# Fitting a minibinder to an Xcc1710-like domain

This site on an Xcc1710-like domain-containing protein from Burkholderiales poses a problem of mixed chemistry. An extended N-terminal segment, a short strand and a helix offer hydrophobic side chains interspersed with charges and backbone polar groups. A binder has to cover the greasy parts while compensating any polar group it takes away from water.

Every effect on binding described here comes from computation rather than experiment, as does every structure.

Target sequence: MKLQPDNSGAHQGITAYGSAFVEVNGIRYTHSIIVMPEGPVRAWPAPSFAALTHACFQDLIQTLSGSAMIELLLFGSGARLRFPSPQLMTPFVERNIALETMDSHAACRTYNILAAEGRRVAAALLVGPDA

Starting binder, 94 residues: NNHPGYRITITVFPPDPDDPDSPGVVQIIVGGESFEFPFPRSEKDLRAVMIRALRRAVKQSKDPINKEVIKAAIEYIRENPDADPKKVRLRVVN

Modelled complex:
């Protein structure tokens, strides 16, 4: 069995992370982002868990609506596992989008697995010094 | 397109630079299986880390085809010293 480099850029893949950054396809982001298998990485104006508002999640829904039908959202809650208030999650329940919460680094690894399986998954990741 | 079940992606996630006790993680994704193996911050040879993780994945894999893909990835990395030590993405040649 012989292998060669797979240079197809079909999937956005997470390639590194640290306490204040995430890299997608080798490009470093030091702010919160939304990652989907197709399309560009999008900025997510959610600077920290403490700053989460309905507006942050409305922006996220609007971003997801401009893409292929997403069935699963991974919410990366930053440095630690922290759950957003149930009221913030209501719009996703109403749209039949499953939501899974985990710390941002676990979300990065889980995103890679689900995207490689061809799942219609998005990752909304809190990233930055106060994440 | 090539056969979808004949791809392998190996990603070496470095230790968190701001948490010295945080391990690095090697993630291997192949044919519907995934494997994650921690490695300590003291480990500096990322190619050796990658090869050791792939050998562990061969032992743990439950799919004979995935085992052969993982073994071929080990040989690719050995034969290609210029390959990126943080991410290797390969597909089977028909």
């Amino acid at each position: 069995m012989k292998l060669q480099p797979d240079n197809s850029g079909a999937h956005q893949g997470i390639t590194a992370y640290g306490s204040a950054f995430v890299e997608v396809n080798g490009i470093r982001y030091t702010h919160s982002i939304i990652v989907m298998p197709e399309g560009p990485v999008r900025a997510w104006p959610a600077p920290s868990f403490a700053a989460l508002t309905h507006a942050c999640f409305q922006d996220l829904i609007q971003t997801l609506s401009g893409s292929a039908m997403i069935e699963l959202l991974l919410f990366g809650s930053g440095a630690r596992l922290r759950f957003p208030s149930p009221q913030l999650m209501t719009p996703f329940v109403e749209r039949n989008i499953a939501l899974e919460t985990m710390d941002s680094h676990a979300a990065c690894r889980t995103y890679n697995i689900l995207a490689a399986e061809g799942r219609r998954v998005a990752a909304a990741l809190l990233v930055g010094p106060d994440a | 397109n090539n056969h979808p079940g004949y791809r392998i992606t190996i990603t070496v996630f470095p230790p968190d630079p701001d948490d010295p006790d945080s391990p690095g993680v090697v993630q291997i994704i192949v044919g519907g299986e995934s494997f994650e193996f921690p490695f300590p911050r003291s480990e500096k040879d990322l190619r050796a880390v990658m090869i050791r993780a792939l050998r562990r994945a061969v032992k743990q894999s439950k799919d004979p085809i995935n085992k052969e893909v993982i073994k071929a990835a080990i040989e690719y990395i050995r034969e290609n010293p210029d390959a990126d030590p943080k991410k290797v993405r390969l597909r089977v040649v028909n």

The binder's fourth strand pairs with the target backbone at Lys2, Gln4 and Asp6, while its second helix covers target Met1, Leu3 and Pro5. Its other strands face the target strand around Thr15 and the target helix bearing Arg109. Each design makes one or two swaps in the template, meaning the best binder so far.

## 1. Arginine 7 to tyrosine

Arg7, on the binder's first strand, forms a salt bridge with target Asp6. Swapping it for tyrosine is expected to make little difference, and the template stays. The ring packs against Asp6, while binder Arg91 loses its contact there. This salt bridge appears dispensable, at least when packing replaces it.

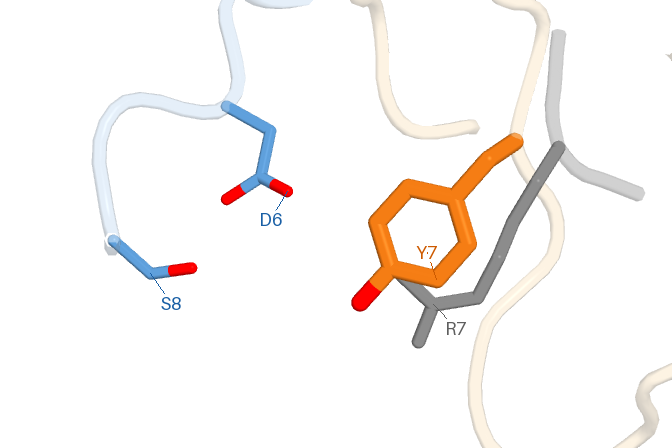
Arginine 7 to tyrosine beside target Asp6 and Ser8, with the old side chain gray, the new one orange and target residues blue. Each close-up shows one of several predicted models, with close polar atoms joined by dashes; some don't hold up in repeat predictions, and the text doesn't count them.

## 2. Tyrosine 6 to arginine, valine 92 to alanine

Binder Tyr6 sits in a loop with no lasting target contact, whereas Val92, on the fourth strand, touches target Met1 and Leu3. The predicted effect is about neutral, so neither swap is kept. The new arginine finds no steady partner either, and Ala92 retains only Met1. The pairing strand can apparently spare a little side-chain bulk here.

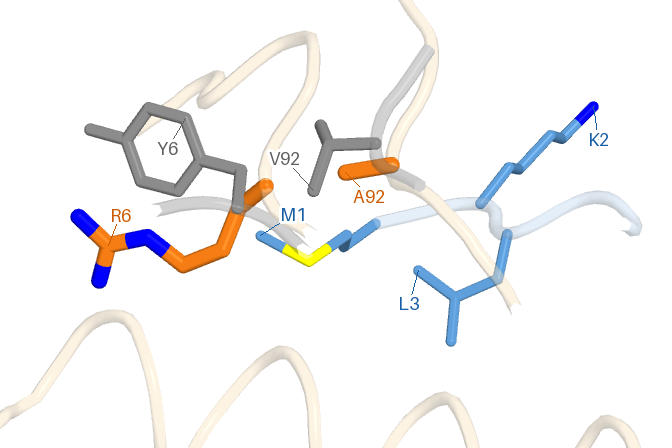
Valine 92 to alanine and tyrosine 6 to arginine, with target Met1, Lys2 and Leu3.

## 3. Phenylalanine 13 to tyrosine, arginine 91 to glycine

Phe13, on the binder's first strand, lies against target Ile14 through Tyr17 and Arg109. Binder Arg91 pairs with the backbone of target Gln4 and packs against Gln4 and Asp6. Together the swaps are expected to hurt, and both are dropped.

Tyr13 hydrogen-bonds to target Asn112 but leaves Ile14, Thr15 and Ala16, and Gly91 keeps only its backbone bond. The hydroxyl may reposition the ring, or glycine may loosen the strand; the two effects cannot be separated.

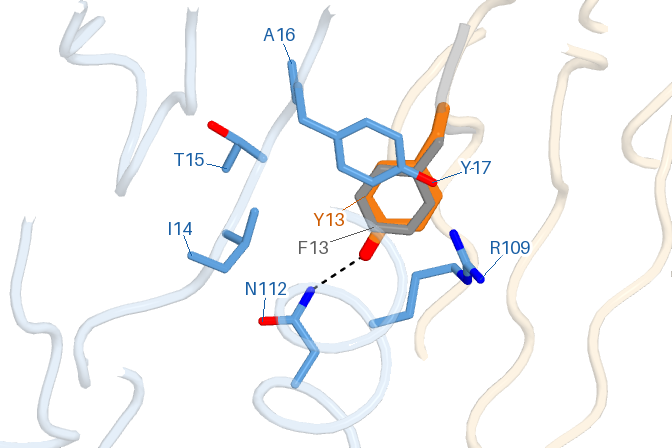
Phenylalanine 13 to tyrosine among target Ile14 through Tyr17, Arg109 and Asn112.

## 4. Phenylalanine 13 to arginine, valine 93 to leucine

Binder Phe13 spans the target's short strand and Arg109, while Val93, near the binder's C-terminus, pairs with target Lys2 and touches Lys2 through Gln4. The predicted effect is strongly negative, leaving the template unchanged. No reliable bound arrangement emerges, so there are no contacts to interpret. Repulsion between Arg13 and target Arg109 is plausible, but the leucine may contribute.

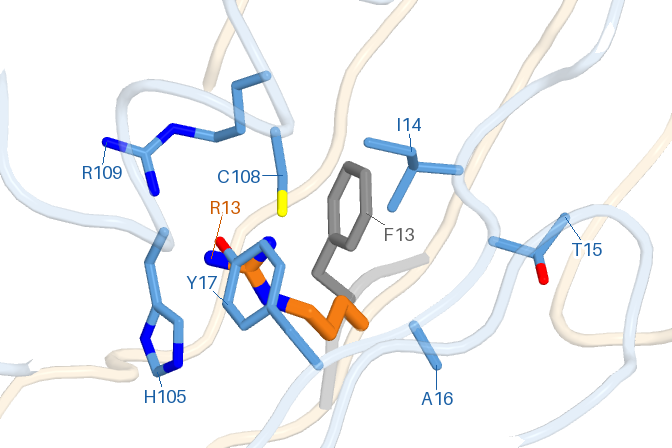
Phenylalanine 13 to arginine, overlaid on the earlier design's pose, near target Tyr17, His105, Cys108 and Arg109.

## 5. Phenylalanine 13 to threonine

Here the same ring, between the target's strand and Arg109, gives way to a small branched residue. Predicted affinity hardly moves, and the template keeps phenylalanine. Thr13 holds target Thr15, Ala16 and Tyr17 without reaching Ile14 or Arg109, and binder Thr9 picks up target Ala116. A ring seems optional, perhaps because threonine suits a strand and preserves enough packing.

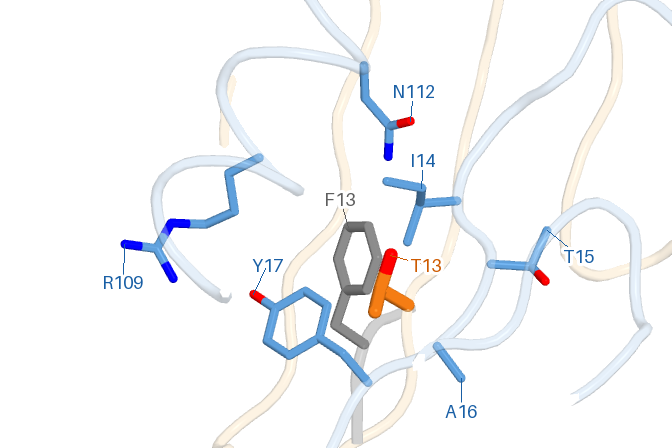
Phenylalanine 13 to threonine, with target Ile14 through Tyr17, Arg109 and Asn112.

## 6. Glutamate 36 to tryptophan, valine 69 to tyrosine

Glu36, on the binder's third strand, makes a salt bridge with target Arg109, and Val69, on its second helix, touches target Met1. These swaps are expected to reduce affinity sharply and are discarded. The binder cannot be placed on the target with confidence. Losing the charge pair could be responsible, as could crowding by either large ring.

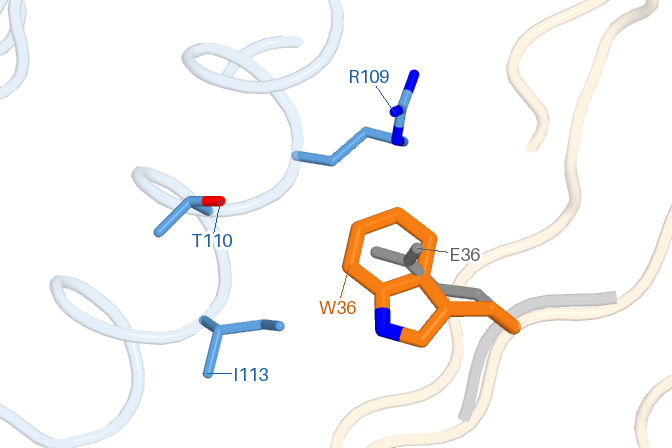
Glutamate 36 to tryptophan near target Arg109, Thr110 and Ile113.

## 7. Arginine 89 to glutamate, valine 92 to alanine

On the binder's fourth strand, Arg89 holds target Asp6 through a backbone hydrogen bond, packing and a salt bridge, while Val92 touches target Met1 and Leu3. Little change in binding is predicted, and the template stands. Glu89 keeps the backbone bond, and Ala92 only grazes the target. Tolerance of a reversed charge suggests that strand pairing matters more here than the side chain.

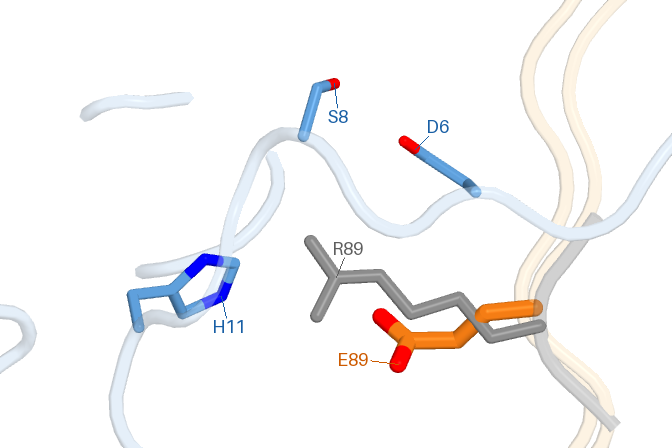
Arginine 89 to glutamate beside target Asp6, Ser8 and His11.

## 8. Isoleucine 10 to valine, tyrosine 76 to tryptophan

Ile10, on the binder's first strand, has no persistent target contact; Tyr76, on its second helix, rests on target Pro5. The pair is expected to enhance affinity, and both swaps enter the template.

Trp76 reaches target Leu3 as well as Pro5, while Val10 stays out of the interface. Aromatic faces pack well against proline, and a broader ring may cover this patch better. An internal adjustment from Val10 could also contribute.

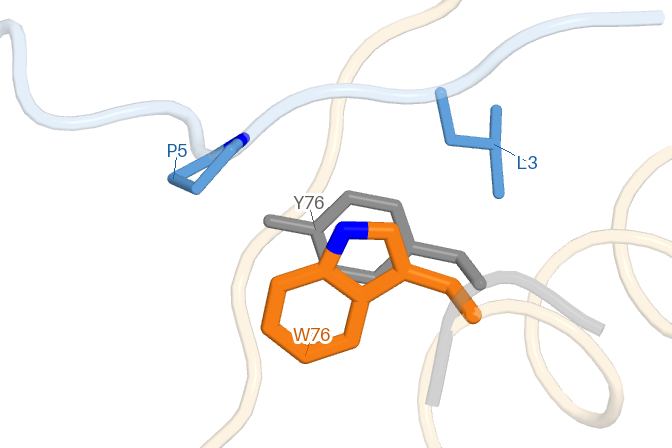
Tyrosine 76 to tryptophan with target Leu3 and Pro5.

## 9. Alanine 73 to methionine

Ala73, on the binder's second helix, just brushes target Leu3. Lengthening it has no clear predicted effect, so alanine remains. Methionine makes the same marginal contact, suggesting that its extra atoms find no useful target surface.

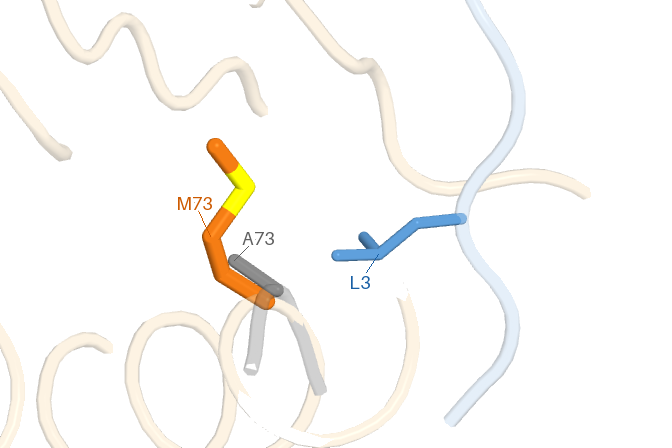
Alanine 73 to methionine near target Leu3.

## 10. Serine 34 to valine

Ser34, on the binder's third strand, sits against target Ile113. Valine is expected to hurt and is not retained. It still touches Ile113, while binder Arg91 loses its packing against target Gln4. A hydrophobic partner for isoleucine looks reasonable, and the local contacts do not explain the loss.

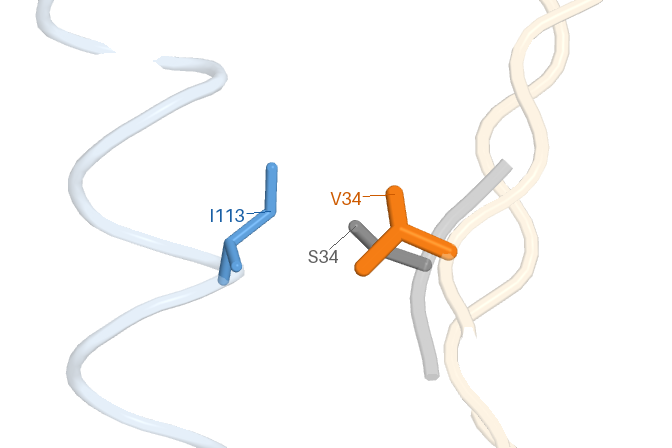
Serine 34 to valine beside target Ile113.

## 11. Glutamate 36 to lysine, glutamate 68 to aspartate

Binder Glu36 pairs with the charge of target Arg109, and Glu68, on the second helix, touches target Met1. A large drop in affinity is predicted, and neither swap survives. Asp68 still contacts Met1, but Lys36 puts a positive charge beside Arg109. Turning attraction into repulsion is the likeliest cause, although it is not tested alone.

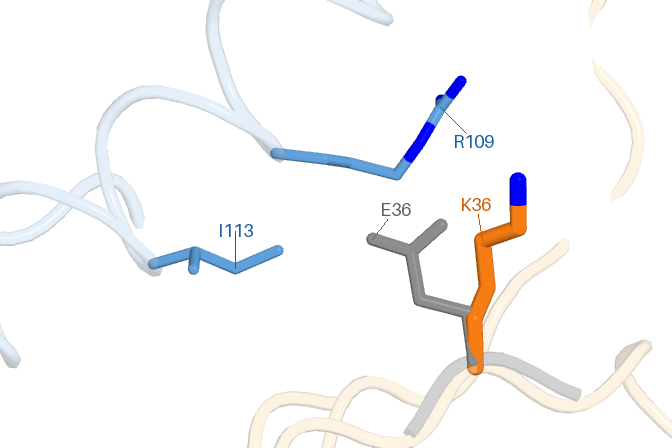
Glutamate 36 to lysine with target Arg109 and Ile113.

## 12. Tryptophan 76 to valine, arginine 91 to tyrosine

Binder Trp76 covers target Leu3 and Pro5, and binder Arg91 lies along target Gln4 and Asp6. The predicted effect is negative, so the template holds. Val76 reaches Leu3 but misses Pro5. Tyr91 keeps the backbone bond and the Asp6 contact but no longer packs against Gln4. Either loss of packing could account for the result.

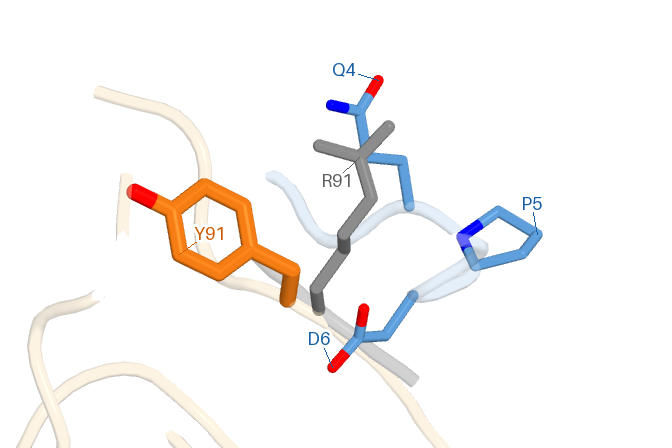
Arginine 91 to tyrosine alongside target Gln4, Pro5 and Asp6.

## 13. Glycine 32 to tyrosine

Gly32, in a binder loop, scarcely reaches target Glu117. Adding a ring is expected neither to help nor to hurt appreciably, and glycine stays. Tyr32 does pack against Glu117, but contact with a flexible, charged side chain at the rim probably offers little.

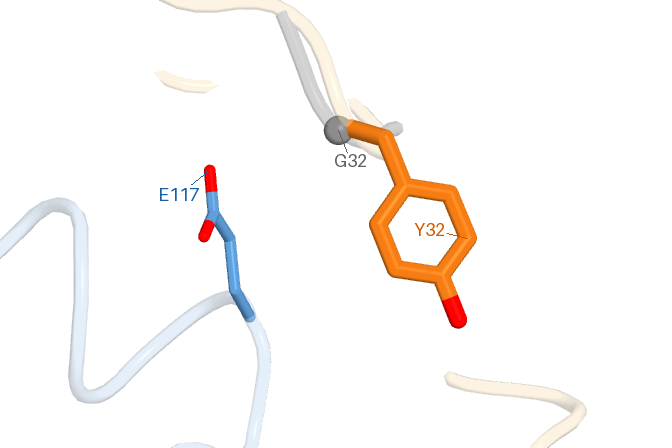
Glycine 32 to tyrosine near target Glu117.

## 14. Tryptophan 76 to phenylalanine

The binder's indole over target Leu3 and Pro5 becomes a smaller aromatic ring. Computed binding is about the same, and tryptophan is retained. Phe76 gives up Leu3 but keeps Pro5. Valine did the opposite in design 12, which hints that covering the proline is the more valuable job.

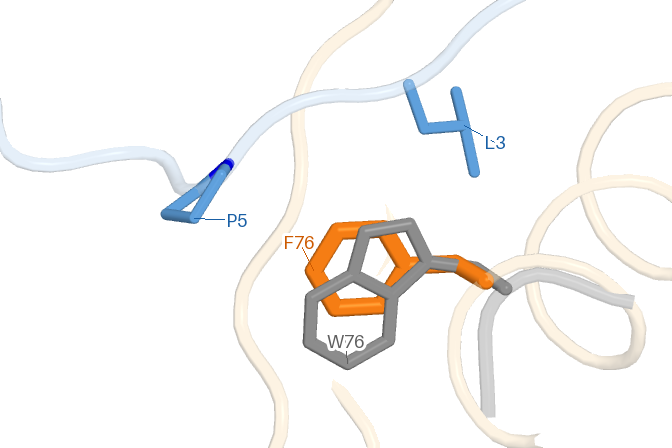
Tryptophan 76 to phenylalanine with target Leu3 and Pro5.

## 15. Isoleucine 29 to valine

In the template, Ile29 on the second strand meets target Asn112 and Ile113. Trimming it by one carbon is expected to reduce affinity, so isoleucine stays. Val29 touches target Ile113 and Ala116 but leaves Asn112, and binder Thr11 loses target Thr15. Gains elsewhere, including a hydrogen bond from binder Asp18 to target Ser19, apparently cannot offset a poorer fit against the helix.

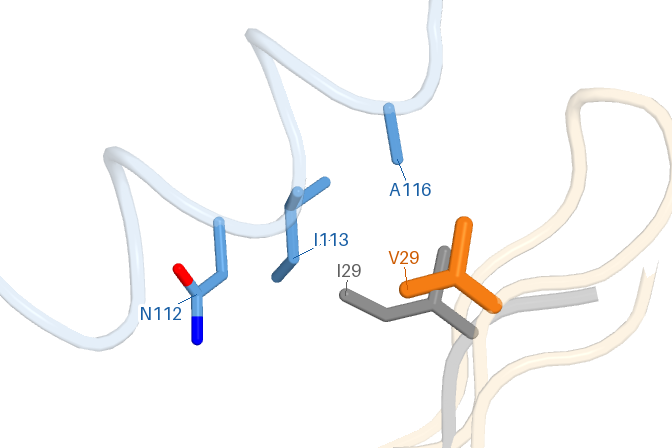
Isoleucine 29 to valine against target Asn112, Ile113 and Ala116.

## 16. Isoleucine 29 to valine, glutamate 36 to alanine

This design shortens both binder Ile29, which touches target Asn112 and Ile113, and binder Glu36, the partner of target Arg109. It is expected to hurt badly and is set aside. Val29 behaves as before, while Ala36 has no stable target contact. Since the valine alone costs less, the further loss probably reflects the missing salt bridge.

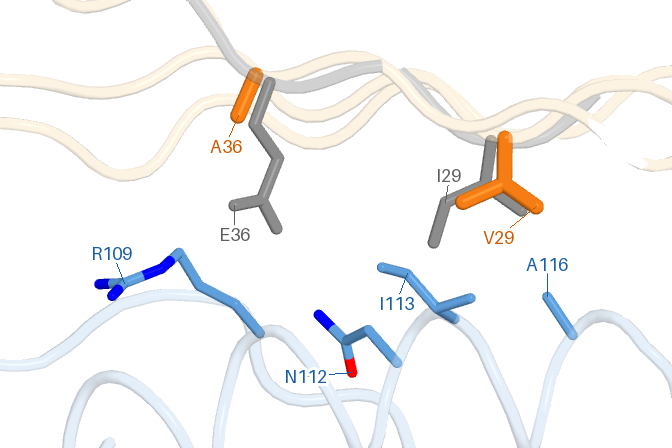
Isoleucine 29 to valine and glutamate 36 to alanine, with target Arg109, Asn112, Ile113 and Ala116.

## 17. Lysine 87 to histidine

Lys87, on the binder's fourth strand, leans on target Thr15. The predicted effect of histidine is positive, and it joins the template. His87 touches the same threonine, so the contacts offer no explanation. A compact, mostly neutral ring may be cheaper to immobilize and desolvate than lysine.

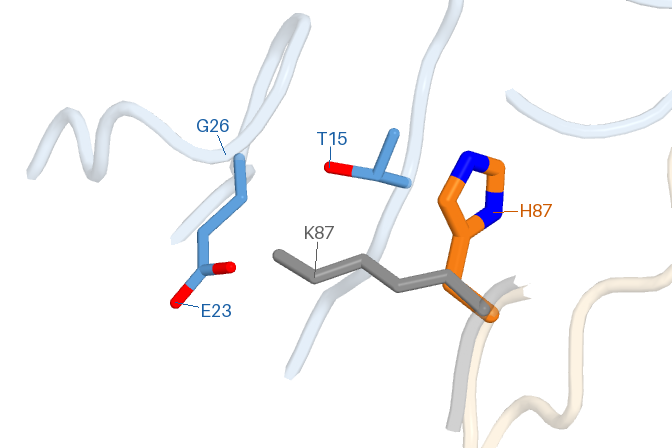
Lysine 87 to histidine near target Thr15, Glu23 and Gly26.

## What this target wants from a binder

Design 17 is the best overall, carrying isoleucine 10 to valine, tyrosine 76 to tryptophan and lysine 87 to histidine. Its predicted binding is far better than the starting binder's, and its interface is modelled with confidence.

Final sequence: NNHPGYRITVTVFPPDPDDPDSPGVVQIIVGGESFEFPFPRSEKDLRAVMIRALRRAVKQSKDPINKEVIKAAIEWIRENPDADPKHVRLRVVN

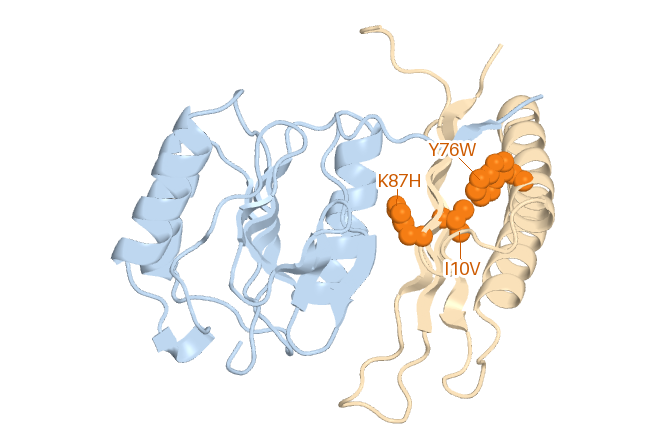
The whole final complex, with the target pale blue, the binder pale orange and side chains that differ from the start as orange spheres.

Against the target helix, the predictions favor glutamate at binder position 36 to pair with Arg109; every design that replaces it fares much worse, though always with a second swap present. They also prefer isoleucine at 29 and the small, polar serine at 34 over valine at either site. Binder Gln27, never varied, adds hydrogen bonds to target Arg109 and Asn112.

Along the target's N-terminal segment, the favored designs pair backbones through binder positions 89, 91 and 93 and place tryptophan or phenylalanine at 76 over target Pro5. Either salt bridge to target Asp6 seems individually expendable. Near target Thr15, histidine is preferred to lysine at binder position 87, and position 13 accepts phenylalanine or threonine.

The predictions argue against placing positive charge beside target Arg109 and, less firmly, against uncovering target Pro5 or giving up binder Arg91. Extra bulk at binder positions 32 and 73 brings no expected gain.